User: The target is the UPF0102 protein DCC54_13245 from Chloroflexota, and the binder is a nanobody.

Target: MRTQQRVGRWGEQAAAEYLEKKGCQILERNFRAERGEVDIIARQDNVLIFVEVKARSSNRYGYPEYSVSPQKRRRLLSAAEKYVLAHPEFSAWRVDVIAVEGETGEAKIVHFENTVEEGSGE

Starting nanobody: QVQLQESGGGLVQAGGSLRLSCTTSGFISSVLMYSWFRQAPGEEREFVGRILTSDGSTRYADSVKGRFTISRDNAKNTFYLQMNSLKTEDTAVYYCAALDRGRGGTYWGQGTQVTVSS

Predicted starting complex, target first:
């Protein structure tokens, strides 16, 4: 098992547990659509939350970036759109990034809510 | 980006009918669907129905199916909620909404009050 893959699965589980502690219900993991994918889909009340998980074994090069590449953003939005169109009963939705740093049992979670689609106020 | 304005709310007797309008403006070419929601005091916002921009297909909540109809007039950039056989349980603030493709966001109107008296 490659270090990056092992951290990815561990990071996704840590993010899911963090979301559950915040009162979210996990609806899907690794949701795939024709033109994209989402690591975690959760709900809180009538709000859908689409989550990209960034997992790293350590934070040697500074803090994790809160943004995703334009290409990854398009893939996230494409998958989110498909899910939202299939579940119109939810009154709102957003895309979040959860950065998971550290190792199993010592995860540091940084949660970036409602990441701006572009130009993120810079 | 997308702006929505509801109108047509008011007081109506049970068994009556009312038509709500939602006028849309701004950059609407990438809107994927238009929806109606409602919210009674002390309750969460509840889905009523939606219409897809691609083919005009509709879907409704079970509580309103057969009584409510969504339609769209592209020439006026307006979509409607026709409410028939109204019940006191339909009393709520009705909101229209638009799901826009590019930004992944949902845009909302300000709401219009519908009150159904017995």
């Amino acid at each position: 098992m490659r270090t990056q893959q092992r951290v990815g699965r561990w990071g996704e589980q840590a993010a899911a547990e963090y979301l559950e502690k915040k009162g979210c219900q996990i609806l899907e993991r690794n949701f795939r659509a024709e033109r994209g994918e989402v690591d975690i889909i959760a709900r809180q009340d009538n709000v859908l939350i689409f989550v990209e998980v960034k997992a790293r074994s350590s934070n040697r090069y500074g803090y994790p970036e809160y943004s995703v590449s334009p290409q990854k953003r398009r893939r996230l939005l494409s998958a989110a759109e498909k899910y939202v169109l299939a579940h119109p009963e939810f009154s709102a939705w957003r895309v979040d990034v959860i950065a998971v740093e550290g190792e199993t049992g010592e995860a540091k979670i940084v949660h970036f809510e409602n990441t701006v689609e572009e130009g993120s106020g810079e | 980006q997308v702006q929505l304005q509801e109108s047509g709310g008011g007081l109506v007797q049970a068994g009556g009918s009312l038509r709500l309008s939602c006028t849309t403006s701004g950059f609407i070419s990438s809107v994927l669907m238009y929806s109606w929601f409602r919210q009674a005091p002390g309750e969460e916002r509840e889905f009523v129905g939606r219409i897809l921009t691609s083919d005009g297909s509709t879907r409704y909540a079970d509580s309103v199916k057969g009584r409510f109809t969504i339609s769209r007039d592209n020439a006026k950039n307006t979509f409607y909620l026709q409410m028939n056989s109204l019940k006191t349980e339909d009393t709520a603030v009705y909101y229209c909404a638009a799901l826009d493709r590019g930004r992944g966001g949902t845009y909302w109107g300000q709401g219009t009050q519908v009150t159904v008296s017995s």

Where do they meet?

Reply: The site spans helical target residues, including E81, V84 and L85, a loop from P88 to S91, and W93 on a strand. The nanobody covers it with its CDR loops and part of its framework. Numbering runs sequentially along each chain, not by an antibody scheme. All structures and outcomes here are computed predictions about the interface, not measurements.

User: Binder G104, in CDR3, has no steady target contact. Would G104->S hurt binding?

Reply: No, it is predicted to help. Serine rests against target W93, and the backbone of binder G102 gains a hydrogen bond to target E81. A small side chain may add contact while steadying the loop. This variant becomes the reference, the design that substitutions are made on and compared with.

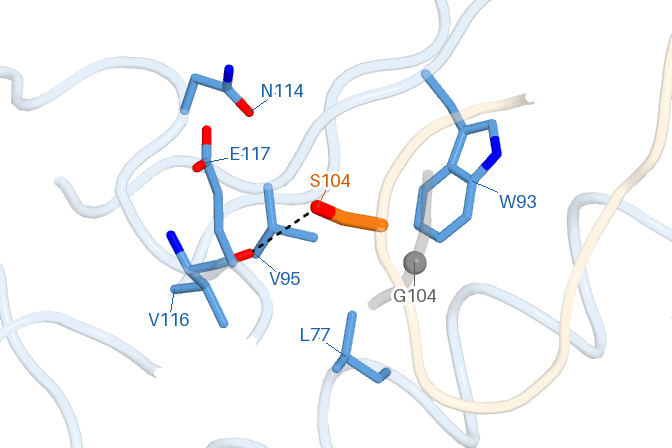
G104->S, with the old residue gray, the new one orange, and target residues including W93 and E117 blue. Each close-up shows one of several predicted models, with close polar atoms joined by dashes; the text counts only contacts that most of the models share.

User: What verdict would you give S104->D, which replaces that serine against target W93?

Reply: Unfavourable; predicted binding goes down. Aspartate only grazes target W93 and N114. Binder L32 and L99 lose target L85, and the new bond to target E81 disappears. A negative charge may sit poorly between an aromatic ring and nearby glutamates. Serine stays.

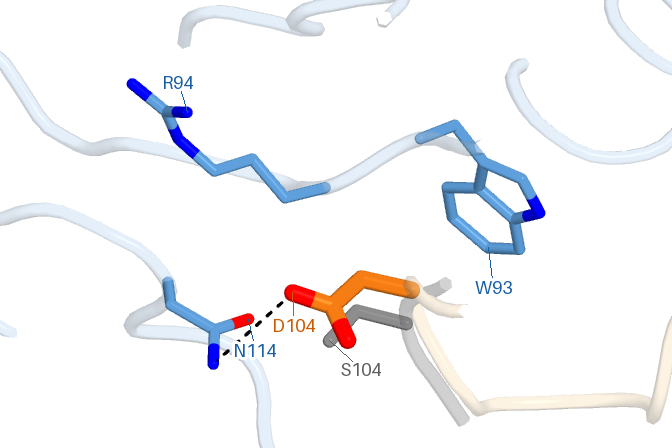
S104->D beside target W93, R94 and N114, with the old binder laid onto the new pose.

User: Binder R59, in CDR2, hydrogen-bonds to the backbone of target A86 and lies against P88, while binder R101, in CDR3, brushes target E81. How does R59->W/R101->T alter the interaction?

Reply: Its predicted strength is about unchanged, so the reference stands. The pose shifts, with tryptophan against target L85 and A86 and threonine against target W93. Binder L32 and M33 gain target V84 but lose L85 and P88 respectively, so gains and losses may cancel.

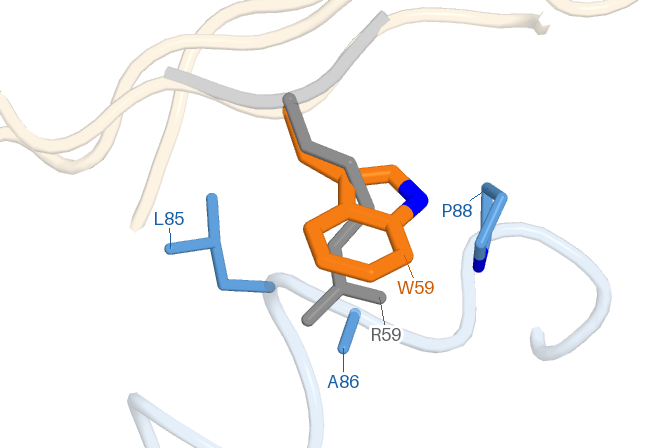
R59->W beside target L85, A86 and P88, with the old binder laid onto the new pose.

User: Binder L52, in CDR2, just reaches target L85, and G105, in CDR3, has a backbone hydrogen bond to target W93. Does L52->E/G105->R bind more tightly or more loosely?

Reply: Far more loosely, by prediction, and it is dropped. No reliable pose emerges, so contacts cannot explain the result. Two new charges near hydrophobic target residues could be costly, but neither can be singled out.

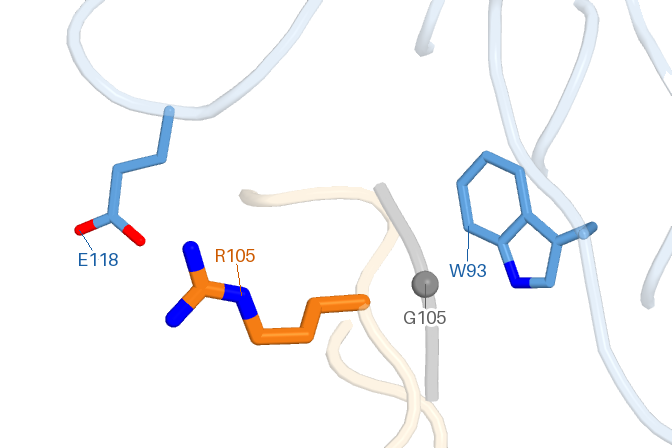
G105->R near target W93 and E118, with the variant laid onto the reference pose.

User: Binder G56, in CDR2, has no lasting target contact, and D100, in CDR3, skims target E81. How would you classify G56->D/D100->A?

Reply: Affinity-enhancing in the prediction, and both substitutions join the reference. Position 56 still makes no steady contact and alanine still only skims target E81, so the contacts offer no explanation. Removing a negative charge near that glutamate might help, though the pair is not separated.

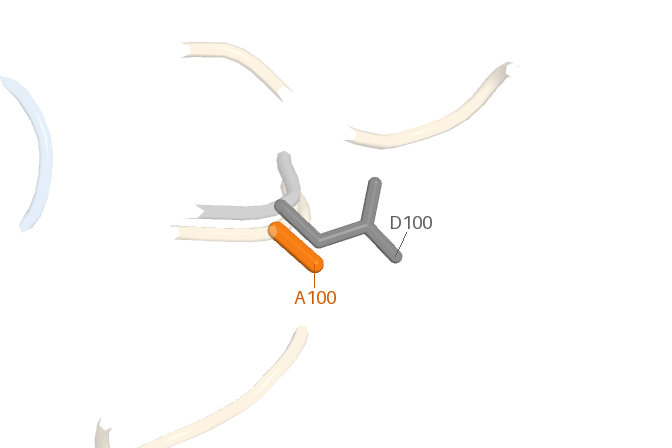
D100->A, with no target residue close enough to be drawn.

User: Binder L32, in CDR1, sits against target E81 and L85, and binder L99, in CDR3, against target V84, L85 and W93. Would L32->I/L99->G hurt binding?

Reply: Yes, it is predicted to hurt badly. The pose shifts: isoleucine moves onto target W93, which glycine hardly reaches, and binder M33 leaves target L85 and P88 for S91 and W93. Reshaping one leucine and removing the other probably undoes the hydrophobic fit against the helix. Both leucines stay.

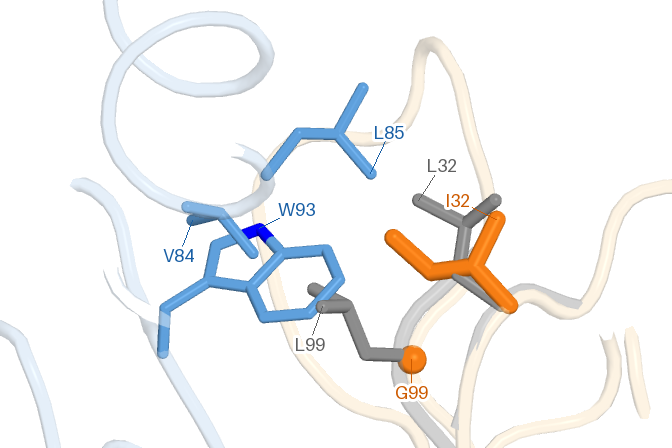
L32->I/L99->G with target V84, L85 and W93, the old binder laid onto the new pose.

User: What is your verdict on G105->S, at the glycine whose backbone bonds to target W93?

Reply: Unfavourable; computed binding falls, so glycine is kept. Serine makes only glancing contact with target W93, and both the backbone bond and binder T106's hydrogen bond to that residue are lost. The side chain may disturb how this stretch lies without offering anything in return.

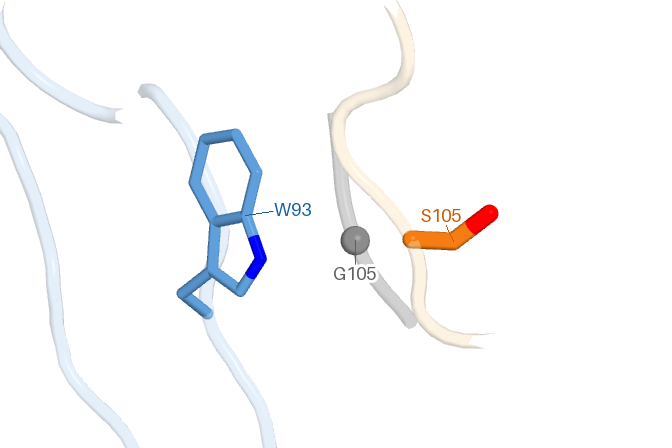
G105->S beside target W93.

User: Binder R59 now has a salt bridge to target E89 besides its A86 and P88 contacts. Binder S104 lightly touches several target residues, including L77, W93 and N114. What does R59->M/S104->D do to the interaction?

Reply: The modelled interaction is diminished, and neither is kept. Methionine retains only target P88, while aspartate lies against target W93 and binder R101 gains a salt bridge to target E81. Losing the polar contacts at 59 may matter, but S104->D is unfavourable alone in the earlier variant and could account for the drop.

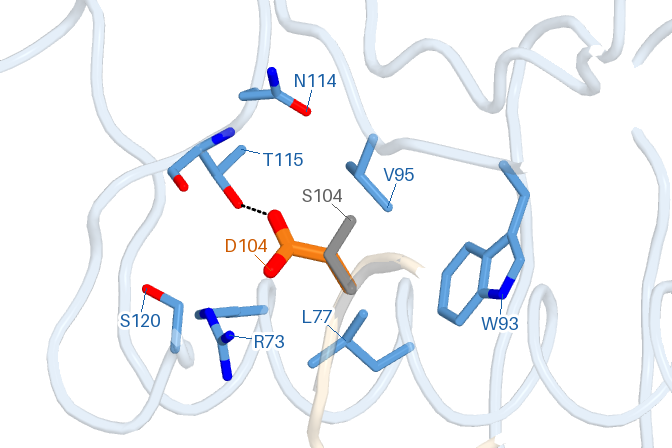
S104->D among target residues including R73, L77, W93 and N114.

User: Returning to binder G105 and its backbone bond to target W93, is G105->F tighter or looser than the reference?

Reply: Neither; it is expected to bind about as well, and glycine stays. Phenylalanine only brushes target W93, and binder E44 no longer sits near the like-charged target D45. That relief might offset the lost bond, although the contacts do not clearly show why phenylalanine fares better than serine.

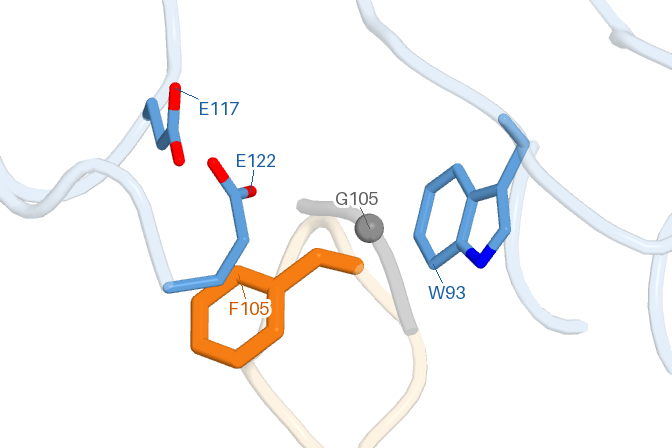
G105->F with target W93, E117 and E122.

User: Binder R101 makes only slight contact with target E81. How would you classify R101->Y?

Reply: Strongly affinity-reducing, as predicted, so it is discarded. The variant has no dependable pose from which to read contacts. A large, rigid, uncharged ring may fit poorly where flexible arginine lies near a glutamate, but that is conjecture.

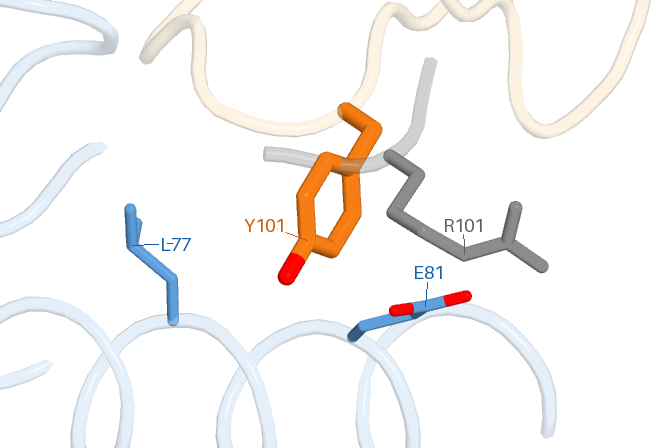
R101->Y with target L77 and E81.

User: Binder R101 still grazes target E81, and T106, also in CDR3, hydrogen-bonds to target W93. Would R101->H/T106->L hurt binding?

Reply: No, the prediction is that it helps, and this becomes the reference. Histidine rests on target E81 and hydrogen-bonds to it, leucine covers target S91 and W93, and binder E44 gains a hydrogen bond to target N46. A polar partner for glutamate and a hydrophobic one for tryptophan both seem suitable, though this variant cannot divide the credit.

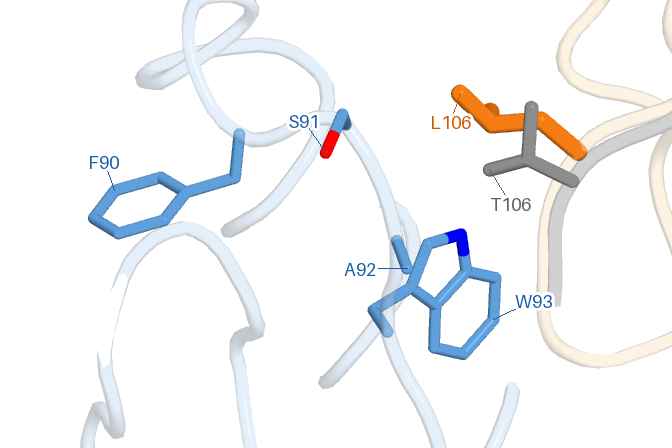
T106->L with target F90, S91, A92 and W93.

User: Binder S104 now lies against target W93 and E117, and binder G105 pairs backbone to backbone with target W93. What verdict does S104->L/G105->R get?

Reply: Neutral; predicted binding is flat, and the reference holds. Leucine reaches target F50, L77, A80, V84 and W93 and makes its own backbone bond to W93. Arginine only skims target W93 and G121, and binder F37 loses target E89 and F90. The added hydrophobic contact may compensate for these losses.

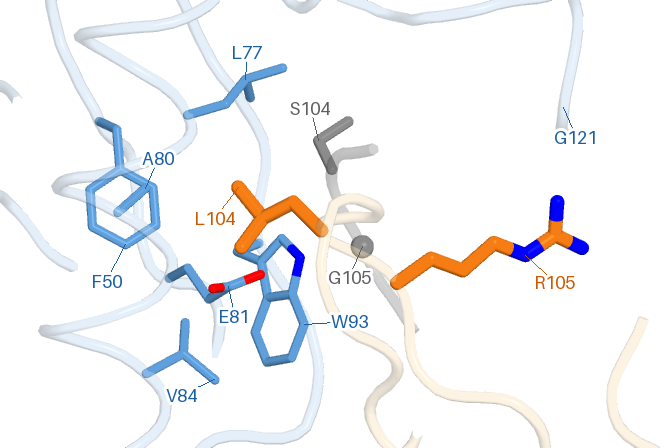
S104->L/G105->R with target residues including F50, L77, V84 and W93.

User: How does H101->K, replacing the histidine that touches and hydrogen-bonds to target E81, alter the interaction?

Reply: It leaves the computed strength much the same, and histidine stays. Lysine scarcely touches target E81. Its positive charge may stand in for the hydrogen bond, or that bond may contribute little.

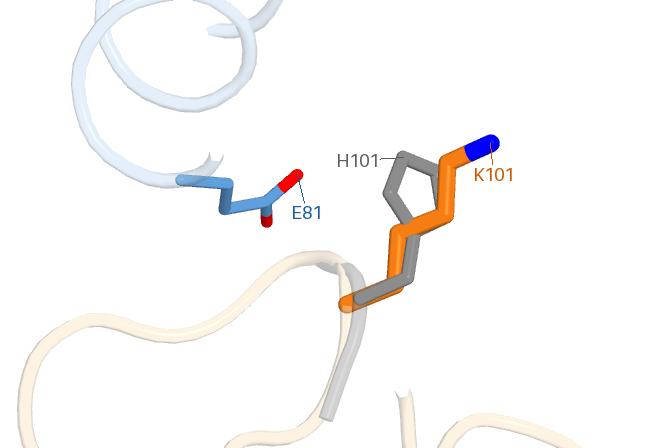
H101->K beside target E81.

User: Binder L32 rests on target E81 and L85, and binder L52 just reaches that same leucine. Does L32->I/L52->W bind more tightly or more loosely?

Reply: Much more loosely, according to the prediction, so neither is adopted. There is no trustworthy pose to inspect. Isoleucine's branching near the backbone or tryptophan's bulk could spoil the fit around target L85.

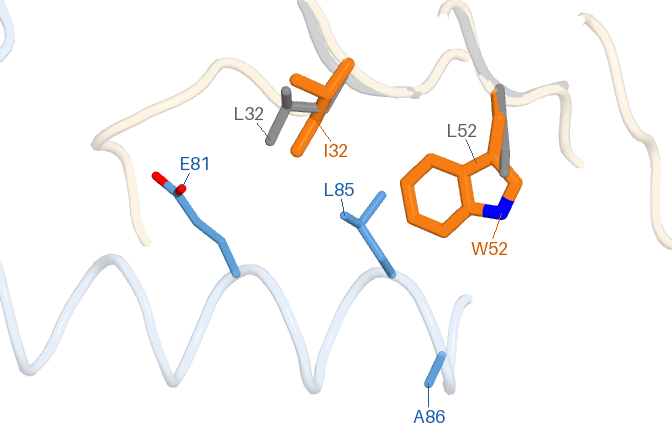
L32->I/L52->W near target E81, L85 and A86, with the variant laid onto the reference pose.

User: Binder R50, in CDR2, leans on target P88, and binder G105 has its backbone bonds to target W93. How would you classify R50->N/G105->A?

Reply: Affinity-reducing by a large predicted margin, leaving the reference in place. Asparagine still meets target P88, but alanine hardly touches target W93. Binder M33 loses target P88 and binder F37 loses target E89, while binder Q1 picks up target E122. Loosening at the strand and loop together may explain the drop, with neither substitution isolated.

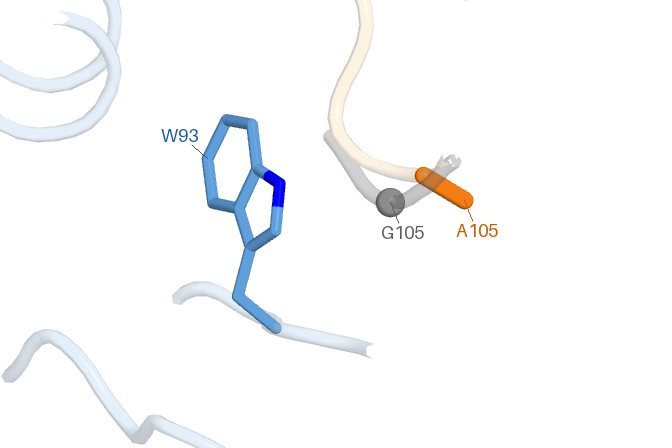
G105->A beside target W93.

User: Binder L32 covers target E81 and L85, and binder L99 covers target V84, L85 and W93. Would L32->N/L99->V hurt binding?

Reply: Yes, it is predicted to hurt severely, and it is not kept. No pose is convincing, so the reason is a guess: polar asparagine and shorter valine may fail to cover the helix's hydrophobic face.

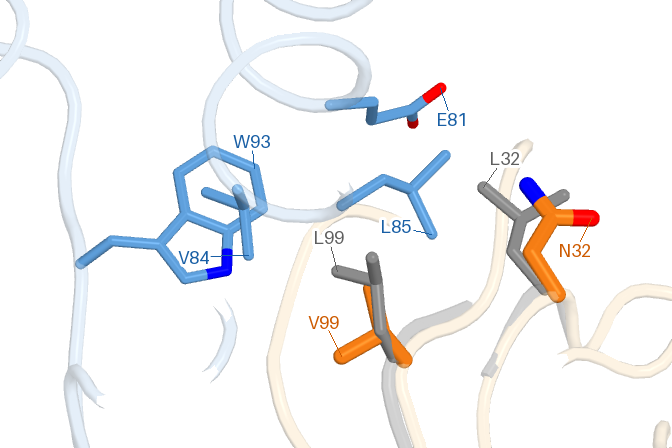
L32->N/L99->V near target E81, V84, L85 and W93, with the variant laid onto the reference pose.

User: Which design comes out best overall?

Reply: The one carrying G56->D/D100->A/R101->H/G104->S/T106->L. It is predicted to bind far better than the start, with a confidently modelled interface.

Its sequence: QVQLQESGGGLVQAGGSLRLSCTTSGFISSVLMYSWFRQAPGEEREFVGRILTSDDSTRYADSVKGRFTISRDNAKNTFYLQMNSLKTEDTAVYYCAALAHGRSGLYWGQGTQVTVSS

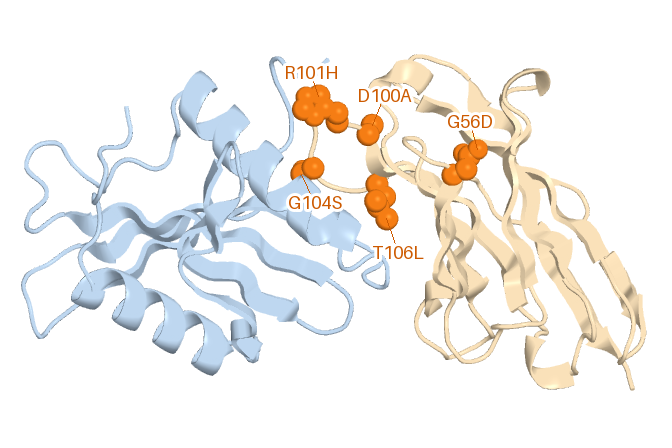
The whole final complex, with the target pale blue, the binder pale orange and side chains that differ from the start as orange spheres.

User: What does this target want from a binder?

Reply: The predictions favour hydrophobic cover for target V84, L85 and W93, supplied by binder L32, M33 and L99. Every variant that changes L32, with or without L99, fares far worse, though each carries two substitutions. Along the target's P88 to S91 loop, the best design places the framework aromatics F37, F47 and W108 and the CDR2 arginines R50 and R59.

In CDR3, they favour histidine or lysine at 101 facing target E81, with serine at 104, glycine at 105 and leucine at 106 along target W93. Glycine allows backbone pairing, although phenylalanine is tolerated there, as is arginine alongside leucine at 104. Binder A100 and D56 are favoured as a pair, without a clear contact to explain it.

They argue against aspartate at 104, tyrosine at 101 and serine at 105, against the pairs L52->E/G105->R and R50->N/G105->A, and against shrinking or reshaping the leucines that face the helix.